# Shaping a minibinder for an LprI-like protein

The target is a lysozyme inhibitor LprI-like N-terminal domain-containing protein from Erythrobacteraceae, of which the sequence here may be a single domain. The site lies on a helical surface that mixes aromatic, polar and charged side chains.

Target sequence: MKASDGITSEMRACLHAEYNRLDRELNATYRSVMKQLRSKELRSRLVNSQRAWIWRRDYDCQLKAENSGFRGGTAADIIQDDCLVTSVRKRIEWLRKVPANPGYLTKV

Starting minibinder, 83 residues: SKKLFKKYYKKLKKENKKIFKKLNKKERKLVKELFKQLVEDGDPEAAEEILVELFADPFFKTPEGQKLIMDIYKAAKEAVAEQ

Modelled complex:
């Protein structure tokens, strides 16, 4: 529907802008936490943790979009984008807690 | 879900036969557990922790190891879609 397409385009633009803002905040937060970690081992674990989180985020959000019932459509794209935004927000919150909770990086 | 795990894990191993022969015992265990967590809707933190261990392993830093991780996720996605 044409009105839906216009509204959907605006929603995606807003989500992309928010994602870009959060991505910059994530990168700044990640760098700040890396500086606060006192050991090479903890810094290395944070690198690996960040890579692992990216893989899991992408998988989870892709599945959420595919399972939405709007497969292949603009609505599914919005669901994926919202999932990504939400995931980045949660990761920033988690990262901020790491300097006070280095055990987050050493659990198996 | 165990039926789908067996079906798609067998397919994953068949399609990556040469790579699986190169894996040591620890690496095979990590691969199998990662696949299990992804297919059986396991704890998201458990899958992430397994990935952290895989990324610490030099084999999984190579293009061949990265391809295997991609194939694990592809096979898990196919298994979940069949549910």
């Amino acid at each position: 529907m044409k009105a839906s397409d216009g509204i959907t385009s605006e929603m995606r633009a807003c989500l992309h802008a928010e994602y870009n803002r959060l991505d910059r905040e994530l990168n700044a937060t990640y760098r700040s936490v890396m500086k606060q970690l006192r050991s090479k081992e903890l810094r290395s674990r944070l690198v690996n943790s960040q890579r692992a989180w990216i893989w899991r985020r992408d998988y989870d959000c892709q599945l959420k979009a595919e399972n939405s019932g709007f497969r292949g459509g603009t609505a599914a794209d919005i669901i994926q984008d919202d999932c990504l935004v939400t995931s980045v927000r949660k990761r920033i919150e988690w990262l901020r807690k790491v300097p006070a909770n280095p055990g987050y990086l050493t659990k198996v | 879900s165990k039926k789908l795990f067996k079906k798609y894990y067998k397919k994953l191993k068949k399609e990556n036969k040469k790579i699986f022969k190169k894996l040591n015992k620890k690496e095979r265990k990590l691969v199998k557990e990662l696949f299990k967590q992804l297919v059986e809707d396991g704890d998201p933190e458990a899958a992430e922790e397994i990935l952290v261990e895989l990324f610490a392993d030099p084999f999984f830093k190579t293009p061949e190891g990265q391809k295997l991780i991609m194939d694990i996720y592809k096979a898990a996605k196919e298994a979940v879609a069949e549910q």

The binder meets the site mainly through helices 4 and 5. Helix 4 faces target N48, A52, W53, R56 and R91, while helix 5 runs along target W55, Y59, Q62 and E66.

Every structure here is predicted, and every outcome is a computer model's judgement of an interface rather than a measurement. Each step alters the best design so far, called the reference, and is compared with it. Residues belong to the binder unless marked as the target's.

## Step 1

Q: What do Q66K and I72V, both in helix 5, do to the starting design?

A: It ranks about the same, and neither change is kept. Q66 only grazes target R51 and W55, and lysine likewise just brushes that tryptophan. Position 72 has no lasting target contact with either side chain, so there is probably little here to gain or lose.

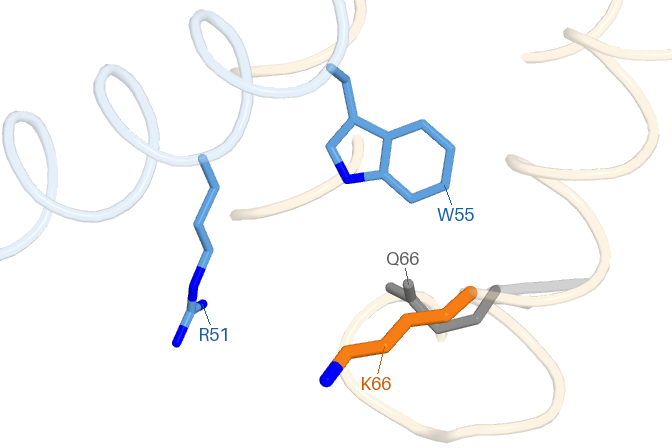
Q66K near target R51 and W55, with the old side chain in gray, the new one in orange and target residues in blue. In every panel, a dashed line is a polar contact in that particular model; the text goes by what most predictions agree on, which may be fewer bonds.

## Step 2

Q: How does helix 4 take the aromatic pair E48Y and V52W?

A: The variant ranks far worse and is dropped. E48 rests against target A52 and W53 and forms a salt bridge with target R91, while V52 meets target N48 and S49. The variant cannot be placed reliably. Lost charge pairing and added bulk are both plausible causes.

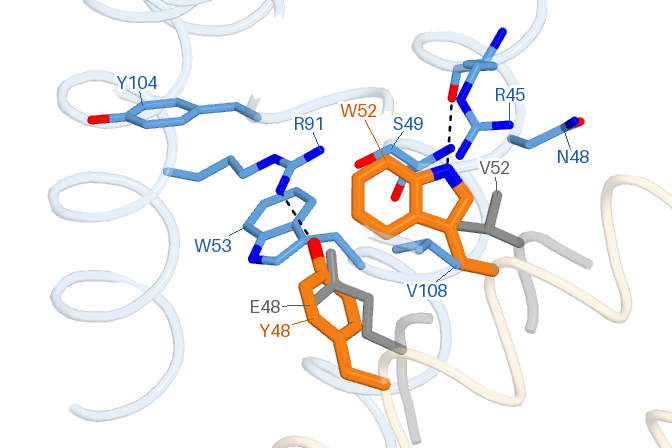
E48Y and V52W with target R45, N48, S49, W53, R91, Y104 and V108.

## Step 3

Q: What follows from E48R together with A56P in helix 4?

A: This pair ranks far worse, so the reference stands. No trustworthy pose emerges, but arginine would face target R91 with a like charge. A56 only skims target N48, yet proline there could distort the helix. Either change might be responsible.

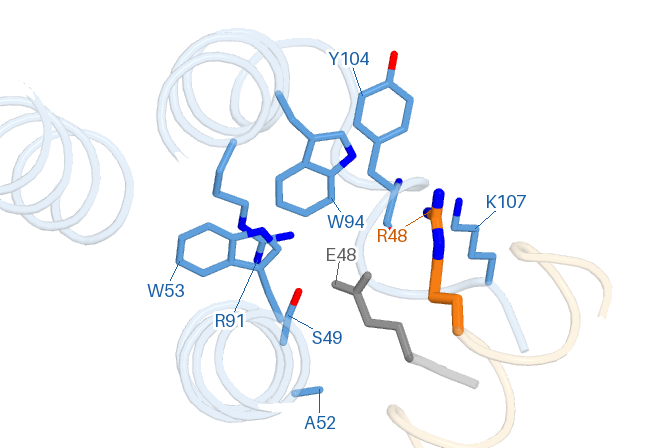
E48R, with the variant laid onto the earlier design's pose, among target residues including A52, W53 and R91.

## Step 4

Q: How does L51Y in helix 4 fare on its own?

A: It ranks far worse, and leucine stays. L51 lies against the small target A52. The model finds no dependable arrangement for the tyrosine variant, possibly because a large ring with a polar tip does not fit this close nonpolar contact.

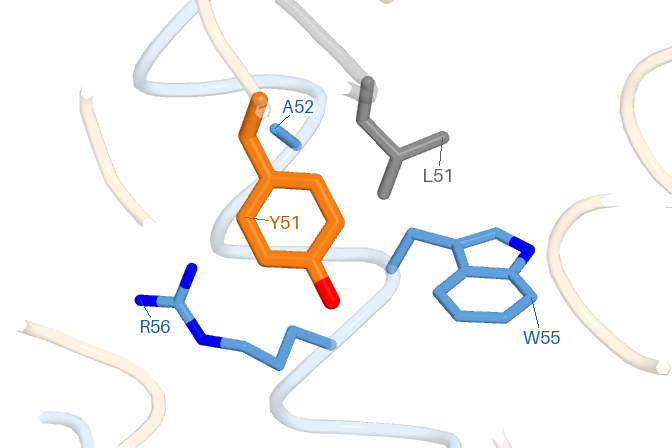
L51Y beside target A52, W55 and R56.

## Step 5

Q: What happens with E49Q in helix 4 and A76R in helix 5?

A: The result ranks far worse and is set aside. E49 has only glancing contact with target K107 and V108, whereas A76 sits against target Y59. A long, charged arginine may crowd that ring, though the new pose is uncertain and the changes are not tested separately.

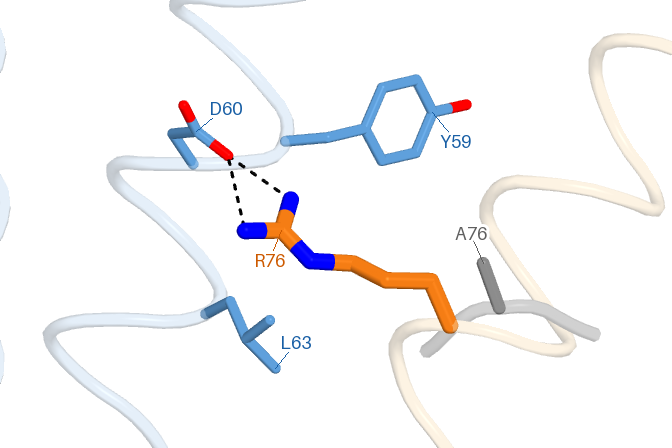
A76R with target Y59, D60 and L63.

## Step 6

Q: Where do E48H and F55W, both in helix 4, leave the design?

A: It ranks far worse, and both are discarded. F55 nestles among target N48, R51, A52 and W55, where a larger ring may be hard to accommodate. Histidine also lacks the negative charge that E48 offers target R91. Without a reliable pose, both explanations remain guesses.

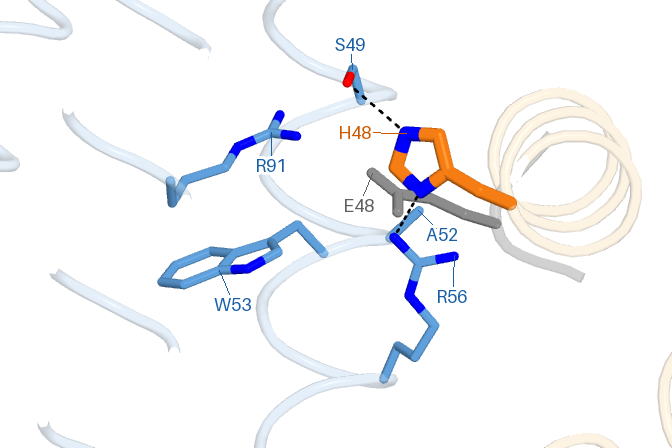
E48H with target S49, A52, W53, R56 and R91.

## Step 7

Q: What is the effect of I69Q in helix 5?

A: The design ranks worse, so isoleucine remains. I69 leans on target W55, and the glutamine variant has no well-defined placement. A polar amide is probably a poorer partner for the tryptophan ring than a hydrocarbon side chain.

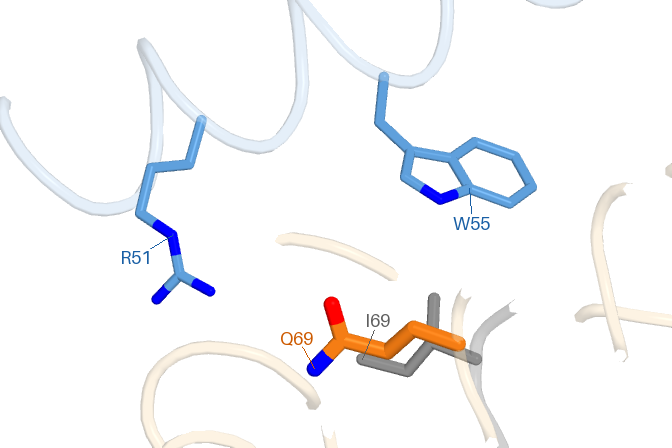
I69Q near target R51 and W55.

## Step 8

Q: How do E40V in helix 3 and M70K in helix 5 compare with the reference?

A: Together they rank far better, giving a new reference. Position 40 makes no steady contact before or after. K70 lies against target W55 as methionine did, and a lysine can suit an aromatic ring through both its carbon chain and its positive charge.

Elsewhere, target R56 exchanges A47 for contacts with P44 and E48, including a salt bridge to the glutamate, and K77 stops resting against target Q62. That bridge also appears in step 1 without benefit, so it is unlikely to be the whole explanation. Neither change can take sole credit.

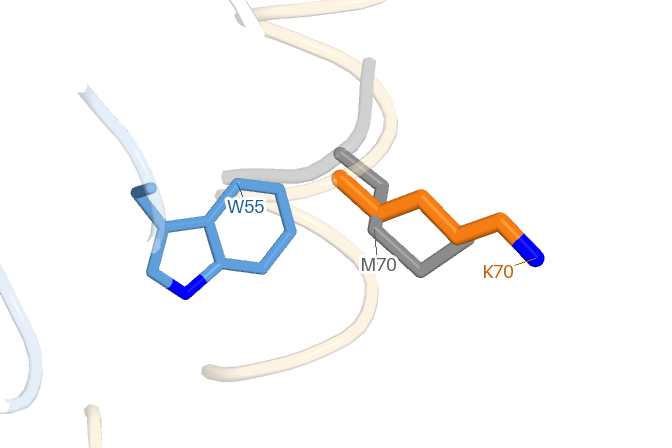
M70K beside target W55.

## Step 9

Q: What comes of combining L51F in helix 4 with I69L in helix 5?

A: The combination ranks far worse and is not kept. F51 retains leucine's contacts with target A52 and W55 and reaches target R56, while L69 still meets target W55. However, the binder shifts: L38 leaves target Y59, P44 leaves target R56 and E48 leaves target A52.

K61 also approaches the like-charged target R51. New contacts, including a salt bridge from E53 to target R45, apparently do not compensate. The bulkier F51 may drive the shift, which would agree with step 4.

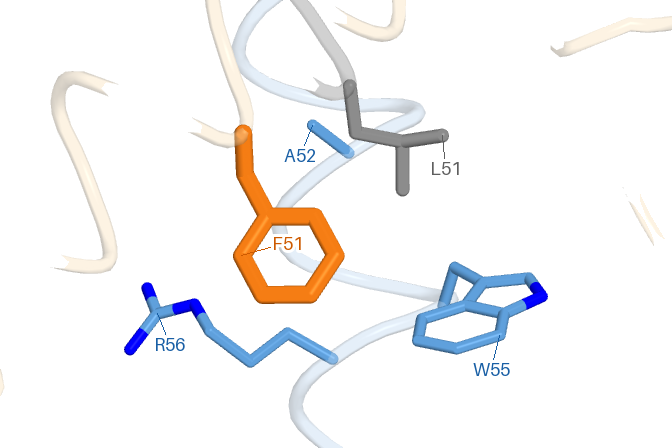
L51F with target A52, W55 and R56.

## Step 10

Q: How does the design respond to K77Q and V80L in helix 5?

A: It ranks far worse, leaving the reference in place. Q77 keeps a hydrogen bond to target Q62 and meets target Y59, but gives up the salt bridge to target E66 and contact with target L63. Position 80 touches target L63 either way. A bridge from E49 to target K107 also disappears, so lost charge pairing may contribute.

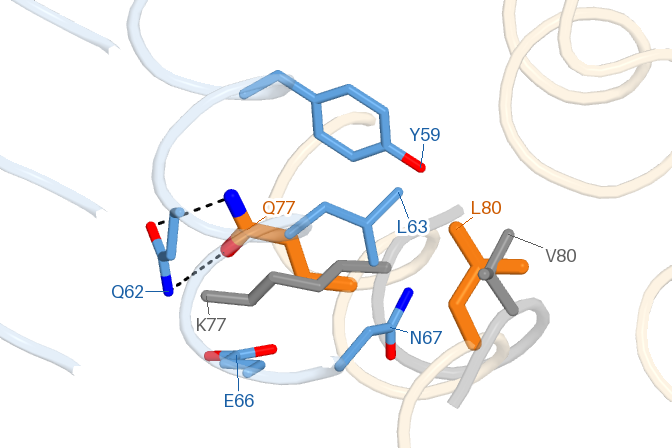
K77Q and V80L with target Y59, Q62, L63, E66 and N67.

## Step 11

Q: What do E48A and L51A do in helix 4?

A: They rank far worse and are rejected. E48 lies against target A52, W53 and R56 and pairs with target R56 and R91, and alanine holds none of this. A51 scarcely reaches target A52 and loses target W55. Both positions seem to need more than a methyl group, though their shares of the loss cannot be separated.

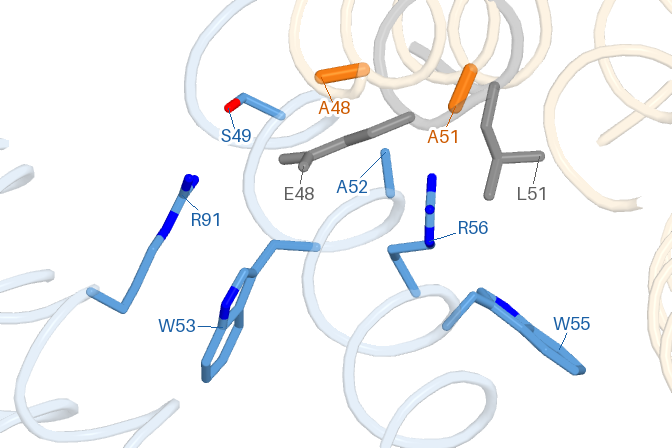
E48A and L51A with target S49, A52, W53, W55, R56 and R91.

## Step 12

Q: How does the single change F55D in helix 4 turn out?

A: Aspartate ranks far worse, so F55 is retained. The model cannot settle on a pose. A short, charged side chain presumably cannot replace the broad ring surface that meets target N48, R51, A52 and W55, even with an arginine nearby.

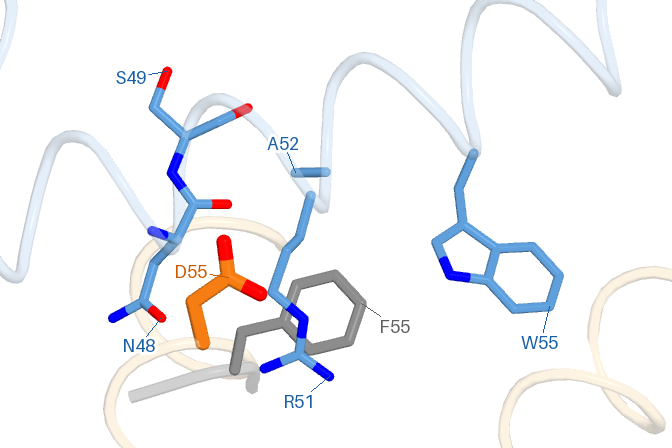
F55D, with the variant laid onto the earlier design's pose, near target N48, S49, R51, A52 and W55.

## Step 13

Q: What does D41H in helix 3 do?

A: It ranks better and joins the reference. Neither side chain has a persistent target contact. E45 replaces P44 against target R56, and the bridge from E49 to target K107 is lost. These contacts do not clearly explain the gain.

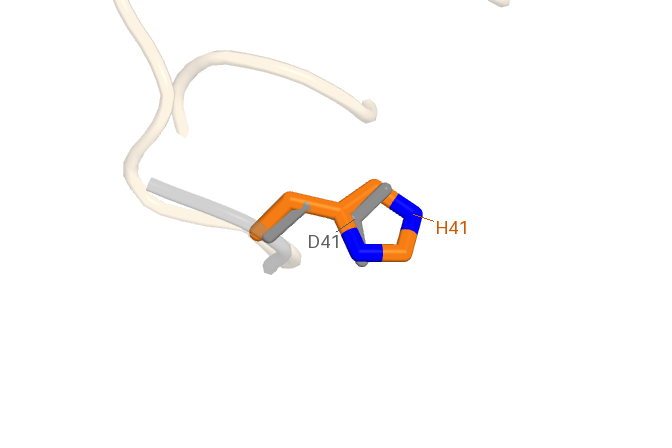
D41H, with no target residue close enough to be drawn.

## Step 14

Q: How do Y73F and A76S fare in helix 5?

A: The pair ranks worse and is dropped. F73 keeps tyrosine's contacts with target W55 and Y59, and S76 stays against target Y59 while adding a hydrogen bond to it. Among other rearrangements, L51 loses target W55 and K77 no longer lies against target E66. Those losses, or the missing tyrosine hydroxyl, may outweigh the new bond.

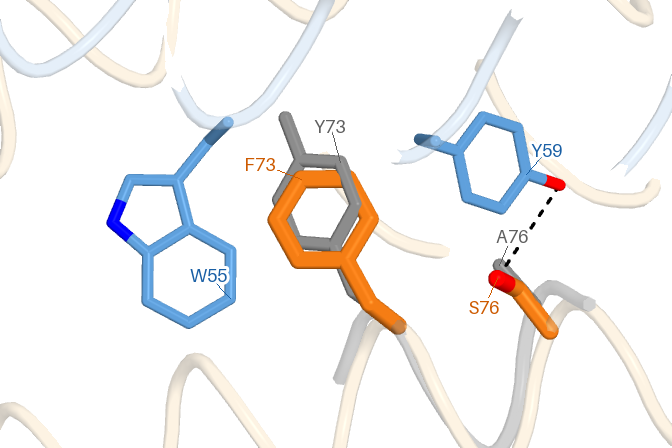
Y73F and A76S with target W55 and Y59.

## Step 15

Q: What happens when K77Q is made alone in helix 5?

A: The variant ranks worse, so lysine stays. Glutamine preserves the hydrogen bond to target Q62 and picks up target Y59, but loses target E66 altogether. This suggests that the salt bridge matters. The larger drop in step 10 hints at a further cost from V80L, although the reference there is different.

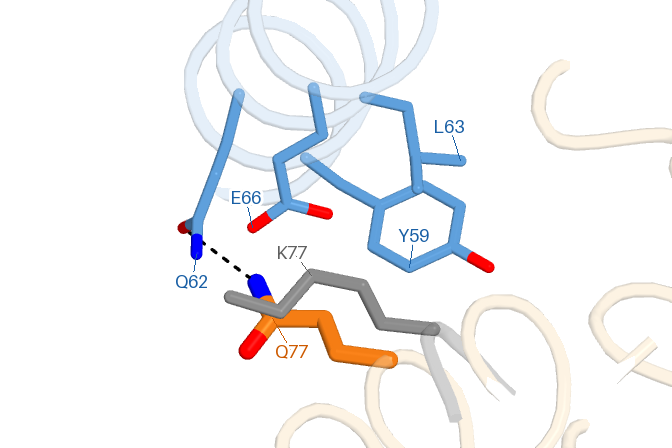
K77Q with target Y59, Q62, L63 and E66.

## Step 16

Q: What is the outcome of K70N with V80L, both in helix 5?

A: They rank far worse, and neither is carried forward. N70 still touches target W55 but lacks lysine's length and charge. Where V80 sits against target L63, leucine only brushes target Y59 and L63, and A76 loses target Y59. A poorer partner for the tryptophan, a looser fit along the helix, or both could be the cause.

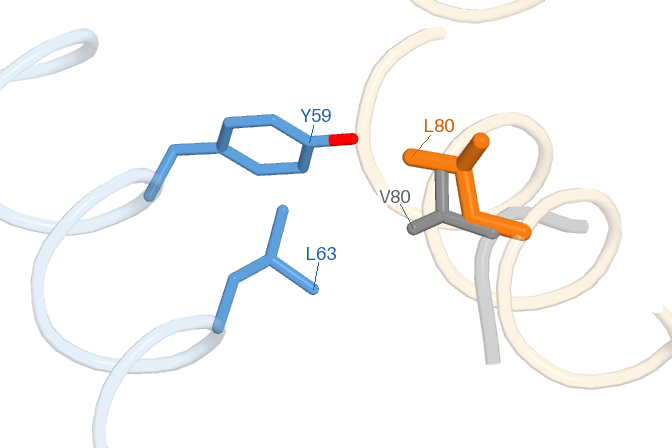
V80L near target Y59 and L63.

## Step 17

Q: How does F55Y in helix 4 compare?

A: It ranks about level with the reference, which keeps F55. Tyrosine still meets target N48, R51 and W55 and adds a hydrogen bond to that tryptophan. It loses target A52, however, and V52 loses target N48. The gains and losses may simply cancel.

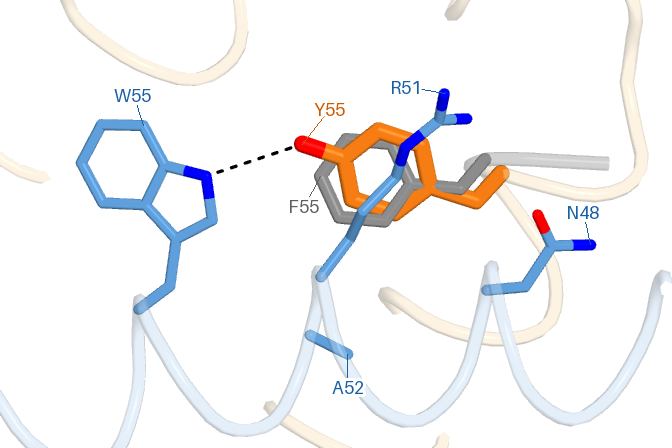
F55Y with target N48, R51, A52 and W55.

## Step 18

Q: What results from E27N in helix 3 and I69V in helix 5?

A: This design ranks better and becomes the reference. Position 27 has no stable target contact in either form. V69 stays against target W55, and F60, in a loop, gains a backbone hydrogen bond with target R51. The smaller valine may let the loop settle closer, but its effect is not isolated from E27N.

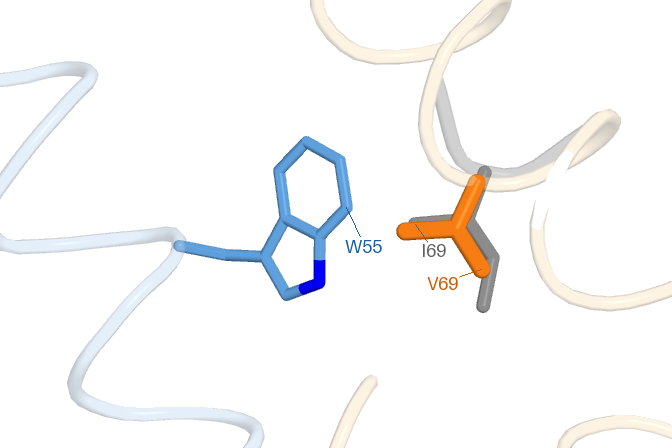
I69V beside target W55.

## The resulting design

The best design overall comes from step 18. It carries E27N, E40V, D41H, I69V and M70K, ranks far better than the start, and has a confidently predicted interface.

Final sequence: SKKLFKKYYKKLKKENKKIFKKLNKKNRKLVKELFKQLVVHGDPEAAEEILVELFADPFFKTPEGQKLVKDIYKAAKEAVAEQ

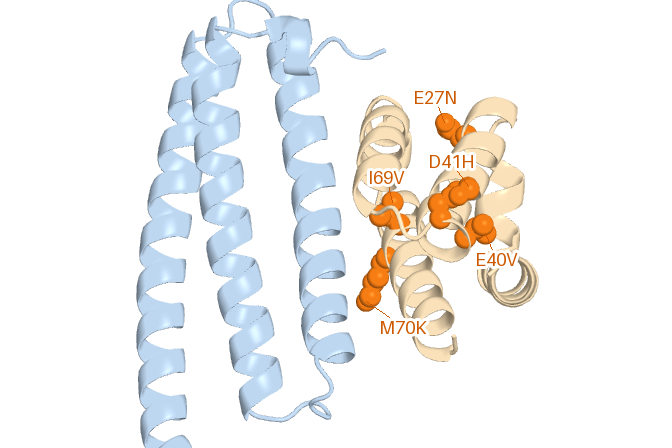
The whole final complex, with the target in pale blue, the binder in pale orange and side chains that differ from the start as orange spheres.

## What this target wants from a binder

On helix 4, the predictions favor glutamate at 48, which pairs with target R56 in the final design and with target R91 in earlier ones. They favor a medium-sized nonpolar leucine at 51 against target A52 and W55, and phenylalanine or tyrosine at 55.

On helix 5, they favor covering target W55 with valine or isoleucine at 69, lysine at 70 and tyrosine at 73. Y73 also meets target Y59, alongside the small A76 and L38 from helix 3. A positive charge at 77 suits target E66.

Designs rank worse when they replace E48, enlarge or shrink L51, put aspartate at 55 or glutamine at 69, replace A76, neutralize K70 or K77, or put leucine at 80, though several of these are tested only in pairs. An added hydrogen bond does not ensure better predicted binding. Every improvement also removes an acidic residue from helix 3, at 27, 40 or 41, with no steady target contact. The predictions may therefore favor less negative charge there, but only D41H is tested alone.